# Antibody mutations against an Acinetobacter phage tail assembly protein

Target, the phage tail assembly protein: MKLSILGTLPVALTVLVKGKAVTSREIEFSDIDSAELIKARSSGISGDYLQIHELCAKIKLVDSKGEKHAVPYDVLAFSTSANLKKLEELEYELLVKLQAESSENQSS

Starting Fv, with heavy chain (HC) and light chain (LC) each numbered sequentially: VH: QVQLVQSGAEVKKPGASVKVSCKASGYTFTDRFLVWVRQAPGQGLEWMGDLDPYRNFTFYSENFKGRVTMTRDTSTSTVYMELSSLRSEDTAVYYCARPGEETPFIGHWGQGTLVTVSS VL: DIQMTQSPSSLSASVGDRVTITCQASQDISYLTSWYQQKPGKAPKLLIYYILLLQDGVPSRFSGSGSGQDYTLTISSLQPEDFATYYCLQRRNSTLTFGQGTKLEIK

The two are predicted to dock like this:
Amino acid sequence: MKLSILGTLPVALTVLVKGKAVTSREIEFSDIDSAELIKARSSGISGDYLQIHELCAKIKLVDSKGEKHAVPYDVLAFSTSANLKKLEELEYELLVKLQAESSENQSS
Amino acid sequence: QVQLVQSGAEVKKPGASVKVSCKASGYTFTDRFLVWVRQAPGQGLEWMGDLDPYRNFTFYSENFKGRVTMTRDTSTSTVYMELSSLRSEDTAVYYCARPGEETPFIGHWGQGTLVTVSS
Amino acid sequence: DIQMTQSPSSLSASVGDRVTITCQASQDISYLTSWYQQKPGKAPKLLIYYILLLQDGVPSRFSGSGSGQDYTLTISSLQPEDFATYYCLQRRNSTLTFGQGTKLEIK
């Protein structure tokens, strides 16, 4: 079971799903395993975009029915810097949750 | 209400440099990438590069690497594009632009700045 | 960079005609494509994004289709205001590339 958190982006994203627009501000930010992380790191050209590829592997856009959708790199990278800042905050929040759960499991 | 207002037309000689300004208003300046695109007379649109004003990061088109520099001043909400070693084929209208509200595609354009390079 | 090859380079047509303009990418660009209209002396105007989605305020006679590397813009019944130059655009892999443009002229 992967730990995740829900968050609301300052600016909505729009992705295309089966020929229809899905627009939402709601995202699920999840921990990913080593295989997923390696795949994300090997998918693009070097530089700052690598961090965004990793973020895309960790997030899903959540629609009004609760269904989850992939966010392509270029949708995230070039729509708004405000969303990237929010995702960095959520990444830190998830890290804190992971550390708290690790400490609790180690204590009696 | 989003506005991108560019500096005025310029005439330059070959070998010189030009610096075009683009002042943004109507939104939080650091929240959106800025894009530079040019169009030579009678020709198509050519992407020059992007600037992320929040991270102060740039990504240049391979066609312009080594000749273009994009900078910003957050205190005045202004982006600059400098093109060096000008040639006659650099004669063009230079646009700054910004993505639309919910897509990575350009949705807001500046008025354009004509740069004429002649000997 | 990803290349976008647009065809035809120019096209003559009459009011009421159906027109199709094509764009071919040098590699798969997913759905990260758009179409722009430009009139002389004006900045380009976004018509269609994500292959087929109409920008607000764009008439329904404009439509888009395609997948992978091959994309089309269709105008179902030309109006006098549609005579302009049209560009496809891709936005994948941290790049942005316009097609060469298609000049649509009155016959």

All structures and binding changes here were predicted by a computational model, not observed.

## Design 1: LC L32Y

Under LC L32Y, predicted affinity fell sharply from that of the starting design. In CDR-L1, Leu32 had rested against target Asp74. The mutant could not be placed reliably, so poor accommodation of tyrosine's hydroxyl-tipped ring is only a possible explanation.

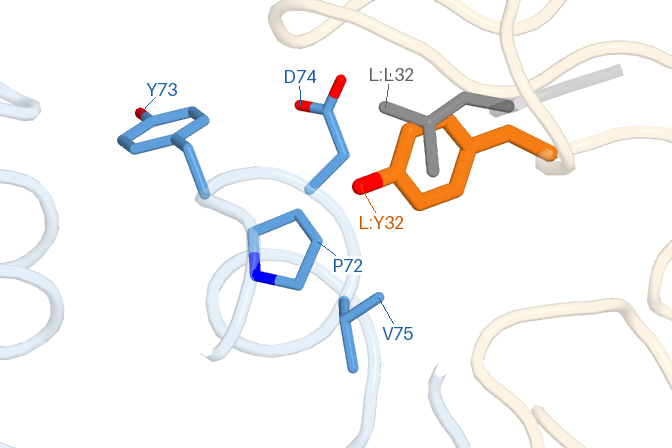
LC L32Y (old side chain gray, new orange) with target Pro72, Tyr73, Asp74 and Val75 (blue). Dashes in these pictures mark polar contacts in a single prediction; the description keeps to bonds found in a majority of the models.

## Design 2: HC Y54N and LC L52Y

Carrying HC Y54N and LC L52Y, the binder was predicted to attach about as firmly as the running best, still the starting design. In CDR-H2, Tyr54 had covered target Ser81 and Lys85, whereas asparagine only grazed Ser81. LC position 52 moved from target Gly19 to Leu16, which LC Leu53 released. Gains and losses may have cancelled, and neither mutation was kept.

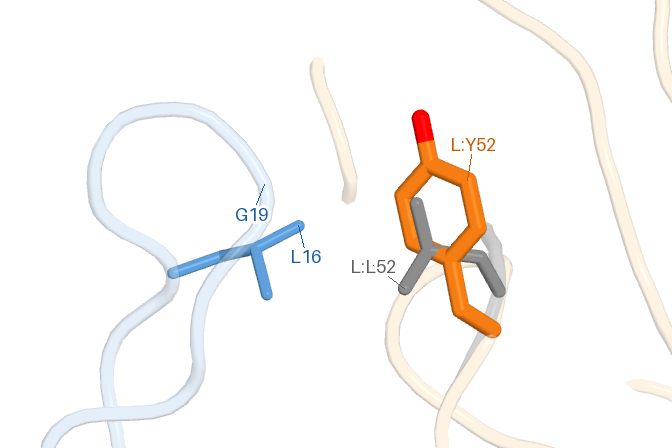
LC L52Y with target Leu16 and Gly19.

## Design 3: HC F33M and LC L53R

Once HC F33M and LC L53R were made, the predicted interaction was severely undermined, leaving no dependable pose. HC Phe33 had lain against target Phe78, and LC Leu53 against target Leu16 and Ala21. Removing an aromatic partner or putting a charge on a nonpolar strand surface could each have been responsible.

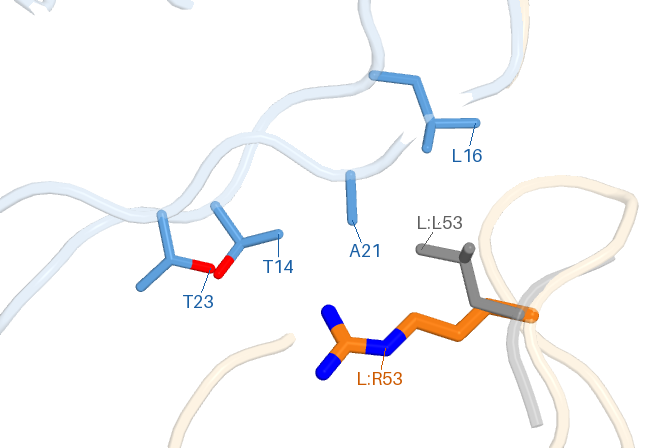
LC L53R with target Thr14, Leu16, Ala21 and Thr23.

## Design 4: HC R32H

The predicted binding outcome for HC R32H was a gain, making it the running best. In CDR-H1, histidine gave up arginine's hydrogen bond to target Thr80 but stayed against that residue, while HC Phe59 reached target Phe78. A compact ring may have suited this spot better than a long, charged chain.

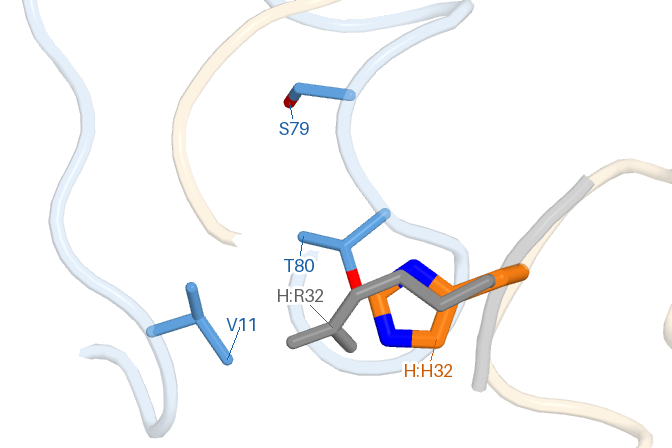
HC R32H with target Val11, Ser79 and Thr80.

## Design 5: HC Y54K and HC F59Y

Against the target, the HC Y54K and F59Y variant was predicted to perform worse than the running best. HC Tyr54 had covered target Ser81 and Lys85 and hydrogen-bonded to Glu88; lysine merely brushed Ser81. HC Tyr59 kept target Tyr49 but lost Phe78, and HC Asp52 lost its hydrogen bond to target Ser81. Either mutation could have loosened CDR-H2.

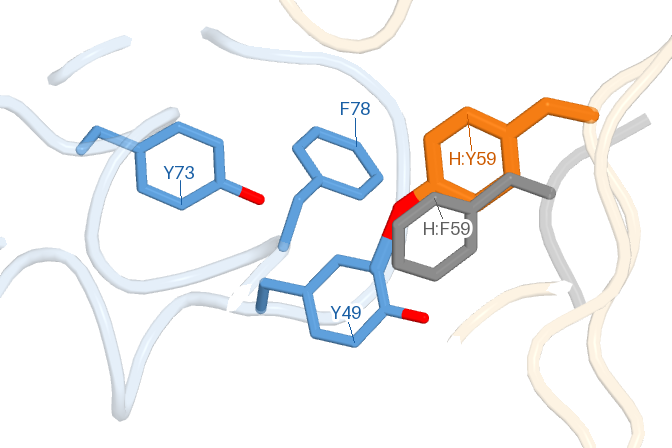
HC F59Y with target Tyr49, Tyr73 and Phe78.

## Design 6: LC Y50D and LC N93D

Upon LC Y50D and N93D, the complex was predicted to form far less readily, with no credible arrangement. LC Tyr50 had contacted target Thr14 and Val15 and hydrogen-bonded to the Thr14 backbone. LC Asn93 had bonded through its backbone to target Asp74. Losing the ring and adding negative charge near Asp74 were both plausible causes.

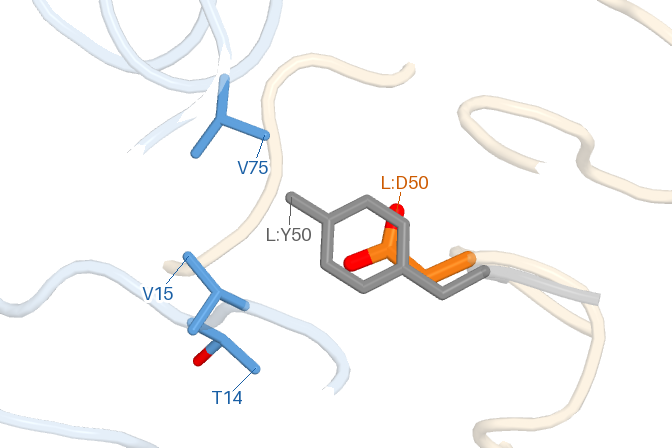
LC Y50D, laid onto the earlier design's pose, with target Thr14, Val15 and Val75.

## Design 7: HC Y54G and LC Y50W

Under HC Y54G and LC Y50W, predicted affinity dropped steeply, and the binder's position became uncertain. Glycine removed the HC ring that had rested on the target's Ser81–Lys85 helix. Tryptophan kept LC position 50 aromatic but was bulkier and lacked the hydroxyl suited to bonding with the target Thr14 backbone. Their effects could not be separated.

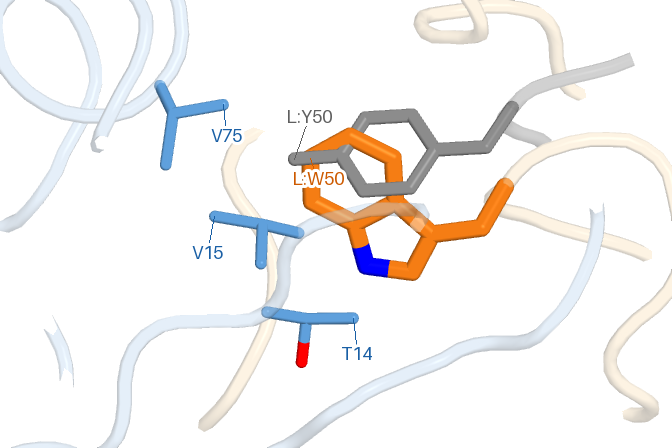
LC Y50W with target Thr14, Val15 and Val75.

## Design 8: LC Y31D

Carrying LC Y31D, the binder was expected to attach less firmly. In CDR-L1, Tyr31 had spanned target Leu16, Pro72 and Val75, but aspartate reached only Leu16. HC Phe57 and Phe59 also lost target Tyr49 and Phe78, respectively. A short, charged side chain was probably a poor cover for the nonpolar patch.

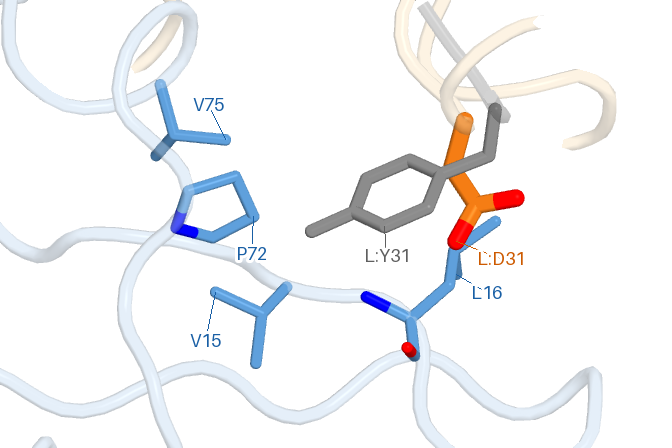
LC Y31D with target Val15, Leu16, Pro72 and Val75.

## Design 9: HC F59N and HC P99D

Once HC F59N and P99D were made, the modelled interaction was greatly weakened. HC Phe59 had touched target Tyr49 and Phe78, while asparagine held no lasting contact. Position 99 in CDR-H3 remained marginal, but now put a charge near target Phe78. The binder shifted, breaking hydrogen bonds from HC Asp31 to target Ser81 and from LC Ser94 to target Tyr73 and Asp74. Both mutations added polarity near Phe78, which may have been costly.

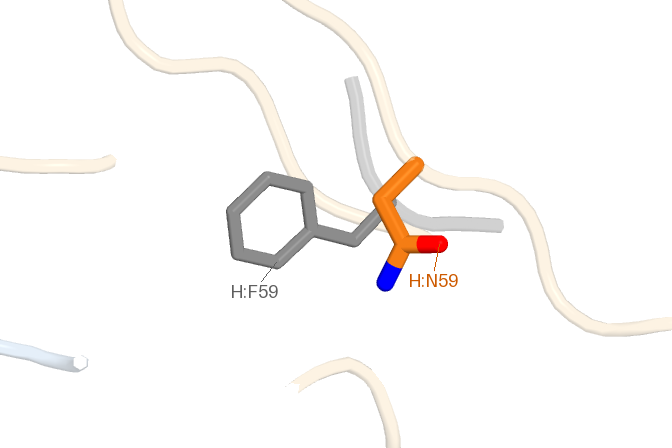
HC F59N, with the old binder laid onto the new pose and no target residue close enough to draw.

## Design 10: LC R91Y

The computed binding outcome for LC R91Y was a large loss. In CDR-L3, tyrosine kept arginine's contact with target Phe78 and added Asp74, but the pose moved. HC Phe105 and LC Leu32 reached Phe78, while HC Phe59 left it, HC Phe57 left target Tyr49, and HC Asp31 lost its bond to target Thr80. The rigid ring seemed to gain local contact at the wider interface's expense.

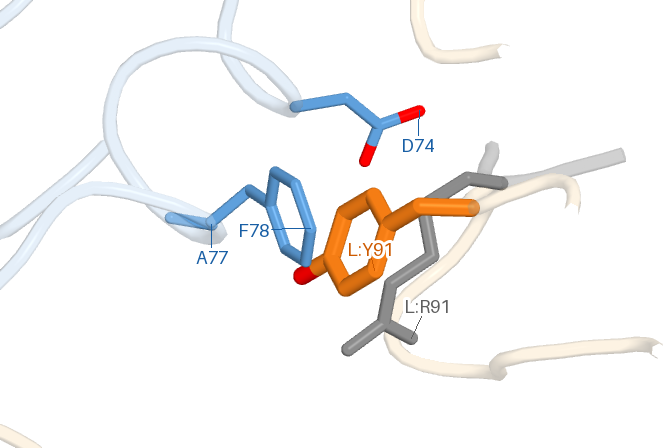
LC R91Y with target Asp74, Ala77 and Phe78.

## Design 11: LC Y50P

Against the target, the LC Y50P variant was predicted to perform far worse than the running best and had no trustworthy pose. Proline could supply neither tyrosine's broad contact with target Thr14 and Val15 nor its hydroxyl, and may have distorted CDR-L2. This single mutation showed that the position was sensitive on its own.

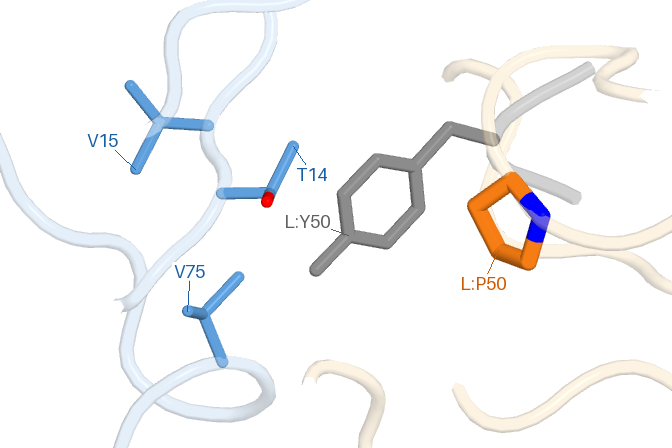
LC Y50P with target Thr14, Val15 and Val75.

## Design 12: LC Y31H

Upon LC Y31H, the complex was expected to form much less readily, and its geometry was unresolved. Histidine, smaller and more polar than tyrosine, probably covered target Leu16, Pro72 and Val75 poorly. Why it fared worse than aspartate was unclear.

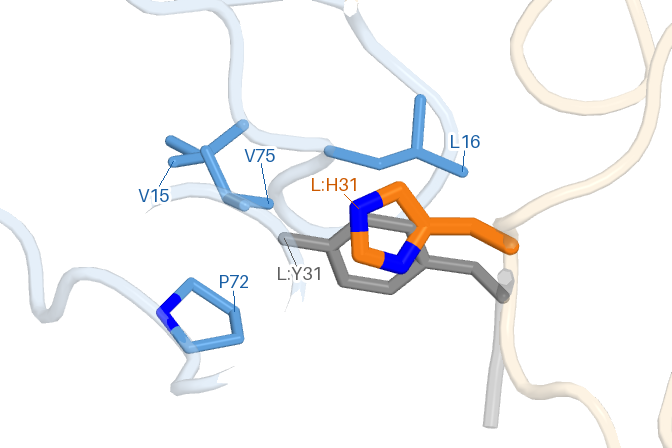
LC Y31H with target Val15, Leu16, Pro72 and Val75.

## Design 13: HC P53I

Under HC P53I, predicted affinity moved upward, and the mutation joined HC R32H in the running best. Neither proline nor isoleucine made steady contact with the target, but neighbouring HC Asp52 switched its hydrogen bond from target Ser81 to Tyr49. The benefit was probably indirect, perhaps from letting CDR-H2 settle differently.

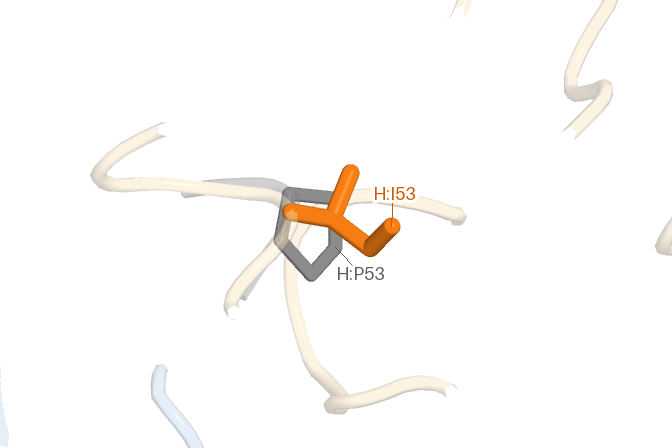
HC P53I, with no target residue close enough to draw.

## Design 14: HC T103I and LC Y31D

Carrying HC T103I and LC Y31D, the binder was predicted to attach less firmly than the running best. HC Thr103 had skimmed target Phe78; isoleucine instead met Thr14. LC Asp31 kept target Leu16 but lost Val15, Pro72 and tyrosine's hydrogen bond to the Leu16 backbone. The pose shifted, rearranging CDR-H1 around target Thr80 and Ser81. LC Y31D had already been unfavorable alone, so the isoleucine's effect remained uncertain.

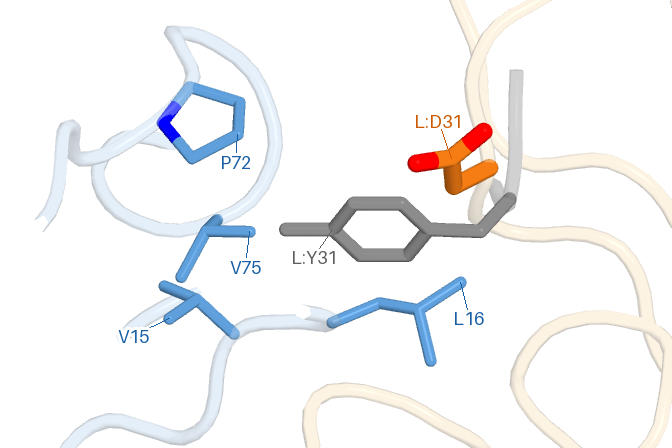
LC Y31D with target Val15, Leu16, Pro72 and Val75.

## Design 15: HC P104H

Once HC P104H was made, the predicted interaction was badly undermined, and no reliable complex emerged. In CDR-H3, Pro104 had sat against target Phe78. A larger, polar histidine may have crowded that site or removed the loop shape that proline enforced.

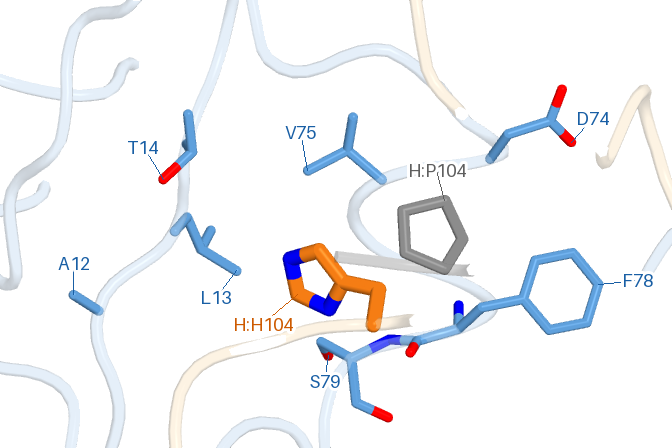
HC P104H with target Ala12, Leu13, Thr14, Asp74, Val75, Phe78 and Ser79.

## Design 16: HC F57R and LC S94H

The predicted binding outcome for HC F57R with LC S94H was a gain, and both entered the running best. HC Arg57 gave up phenylalanine's contact with target Asp48, kept Tyr49 and hydrogen-bonded to the Gly47 backbone. LC His94 lost serine's backbone bond to target Asp74 but kept Phe78 and the Tyr73 hydrogen bond, while pressing against Asp48, Tyr49 and Tyr73.

Elsewhere, LC Arg92 gained a salt bridge to target Asp74, although HC Arg55 lost one to target Glu88 and LC Tyr50 lost its bond to target Thr14. Fuller engagement of the target's Gly47–Tyr49 loop may explain the gain, but neither mutation could be credited alone.

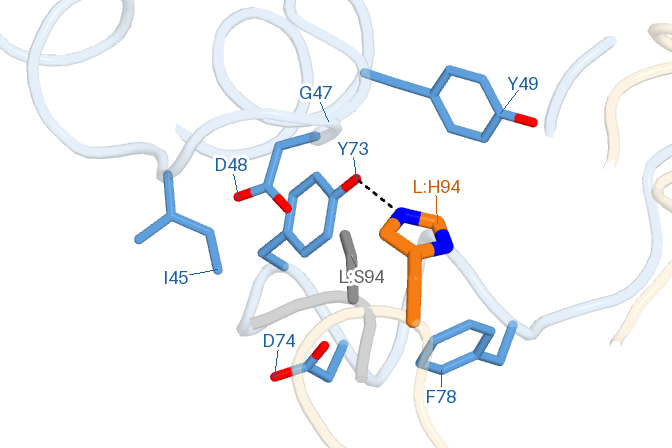
LC S94H with target Ile45, Gly47, Asp48, Tyr49, Tyr73, Asp74 and Phe78.

## Design 17: LC L32F

Against the target, the LC L32F variant was predicted to perform on par with the running best and was not kept. Phenylalanine added target Pro72 and Val75 to leucine's Asp74 contact. HC Arg57 traded its bond to target Gly47 for an Asp48 salt bridge, and LC Asn93 lost target Ile45. Tolerance of this ring hinted that tyrosine's hydroxyl had been the problem in design 1, though the backgrounds differed.

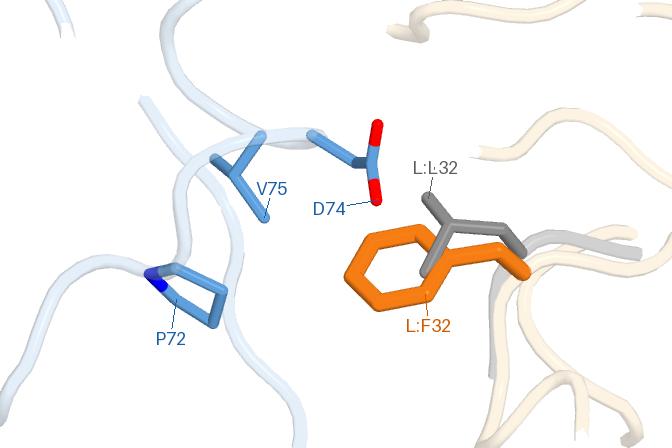
LC L32F with target Pro72, Asp74 and Val75.

## The final design and the target's preferences

Design 16 was the best overall, combining HC R32H, P53I and F57R with LC S94H. It was predicted to bind far better than the start, with a confidently modelled interface.

Final sequence: VH: QVQLVQSGAEVKKPGASVKVSCKASGYTFTDHFLVWVRQAPGQGLEWMGDLDIYRNRTFYSENFKGRVTMTRDTSTSTVYMELSSLRSEDTAVYYCARPGEETPFIGHWGQGTLVTVSS VL: DIQMTQSPSSLSASVGDRVTITCQASQDISYLTSWYQQKPGKAPKLLIYYILLLQDGVPSRFSGSGSGQDYTLTISSLQPEDFATYYCLQRRNHTLTFGQGTKLEIK

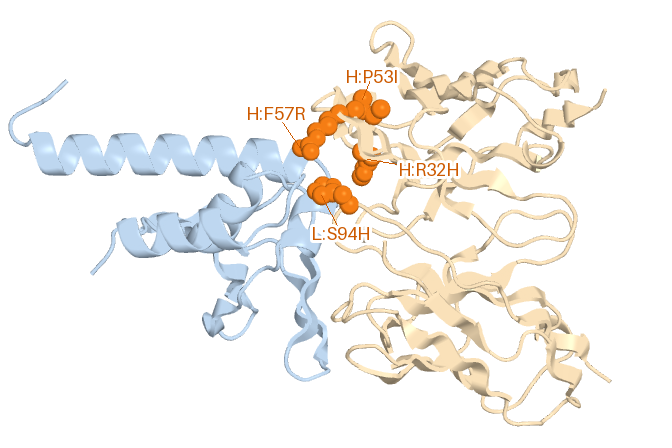
The final complex, with the target pale blue, the binder pale orange and side chains differing from the start as orange spheres.

The predictions favored surrounding target Phe78 with HC Phe33, HC Pro104, LC Arg91 and LC His94. On the target's Thr14–Leu16 strand, they favored tyrosines at LC 31 and 50, offering broad rings with hydrogen-bonding tips. LC 32 accepted nonpolar leucine or phenylalanine beside target Asp74.

Near target Thr80 and Ser81, the predictions favored compact histidine at HC 32 alongside CDR-H1 backbone hydrogen bonds. Around target Gly47–Tyr49, they favored the pairing of HC Arg57 and LC His94, with HC Phe59 retained and HC Ile53 apparently helping indirectly.

They disfavored smaller, polar residues at LC 31, replacing LC Tyr50 or HC Pro104, and tyrosine at LC 32 or 91. Extra local contacts brought no predicted benefit when they displaced the rest of the interface.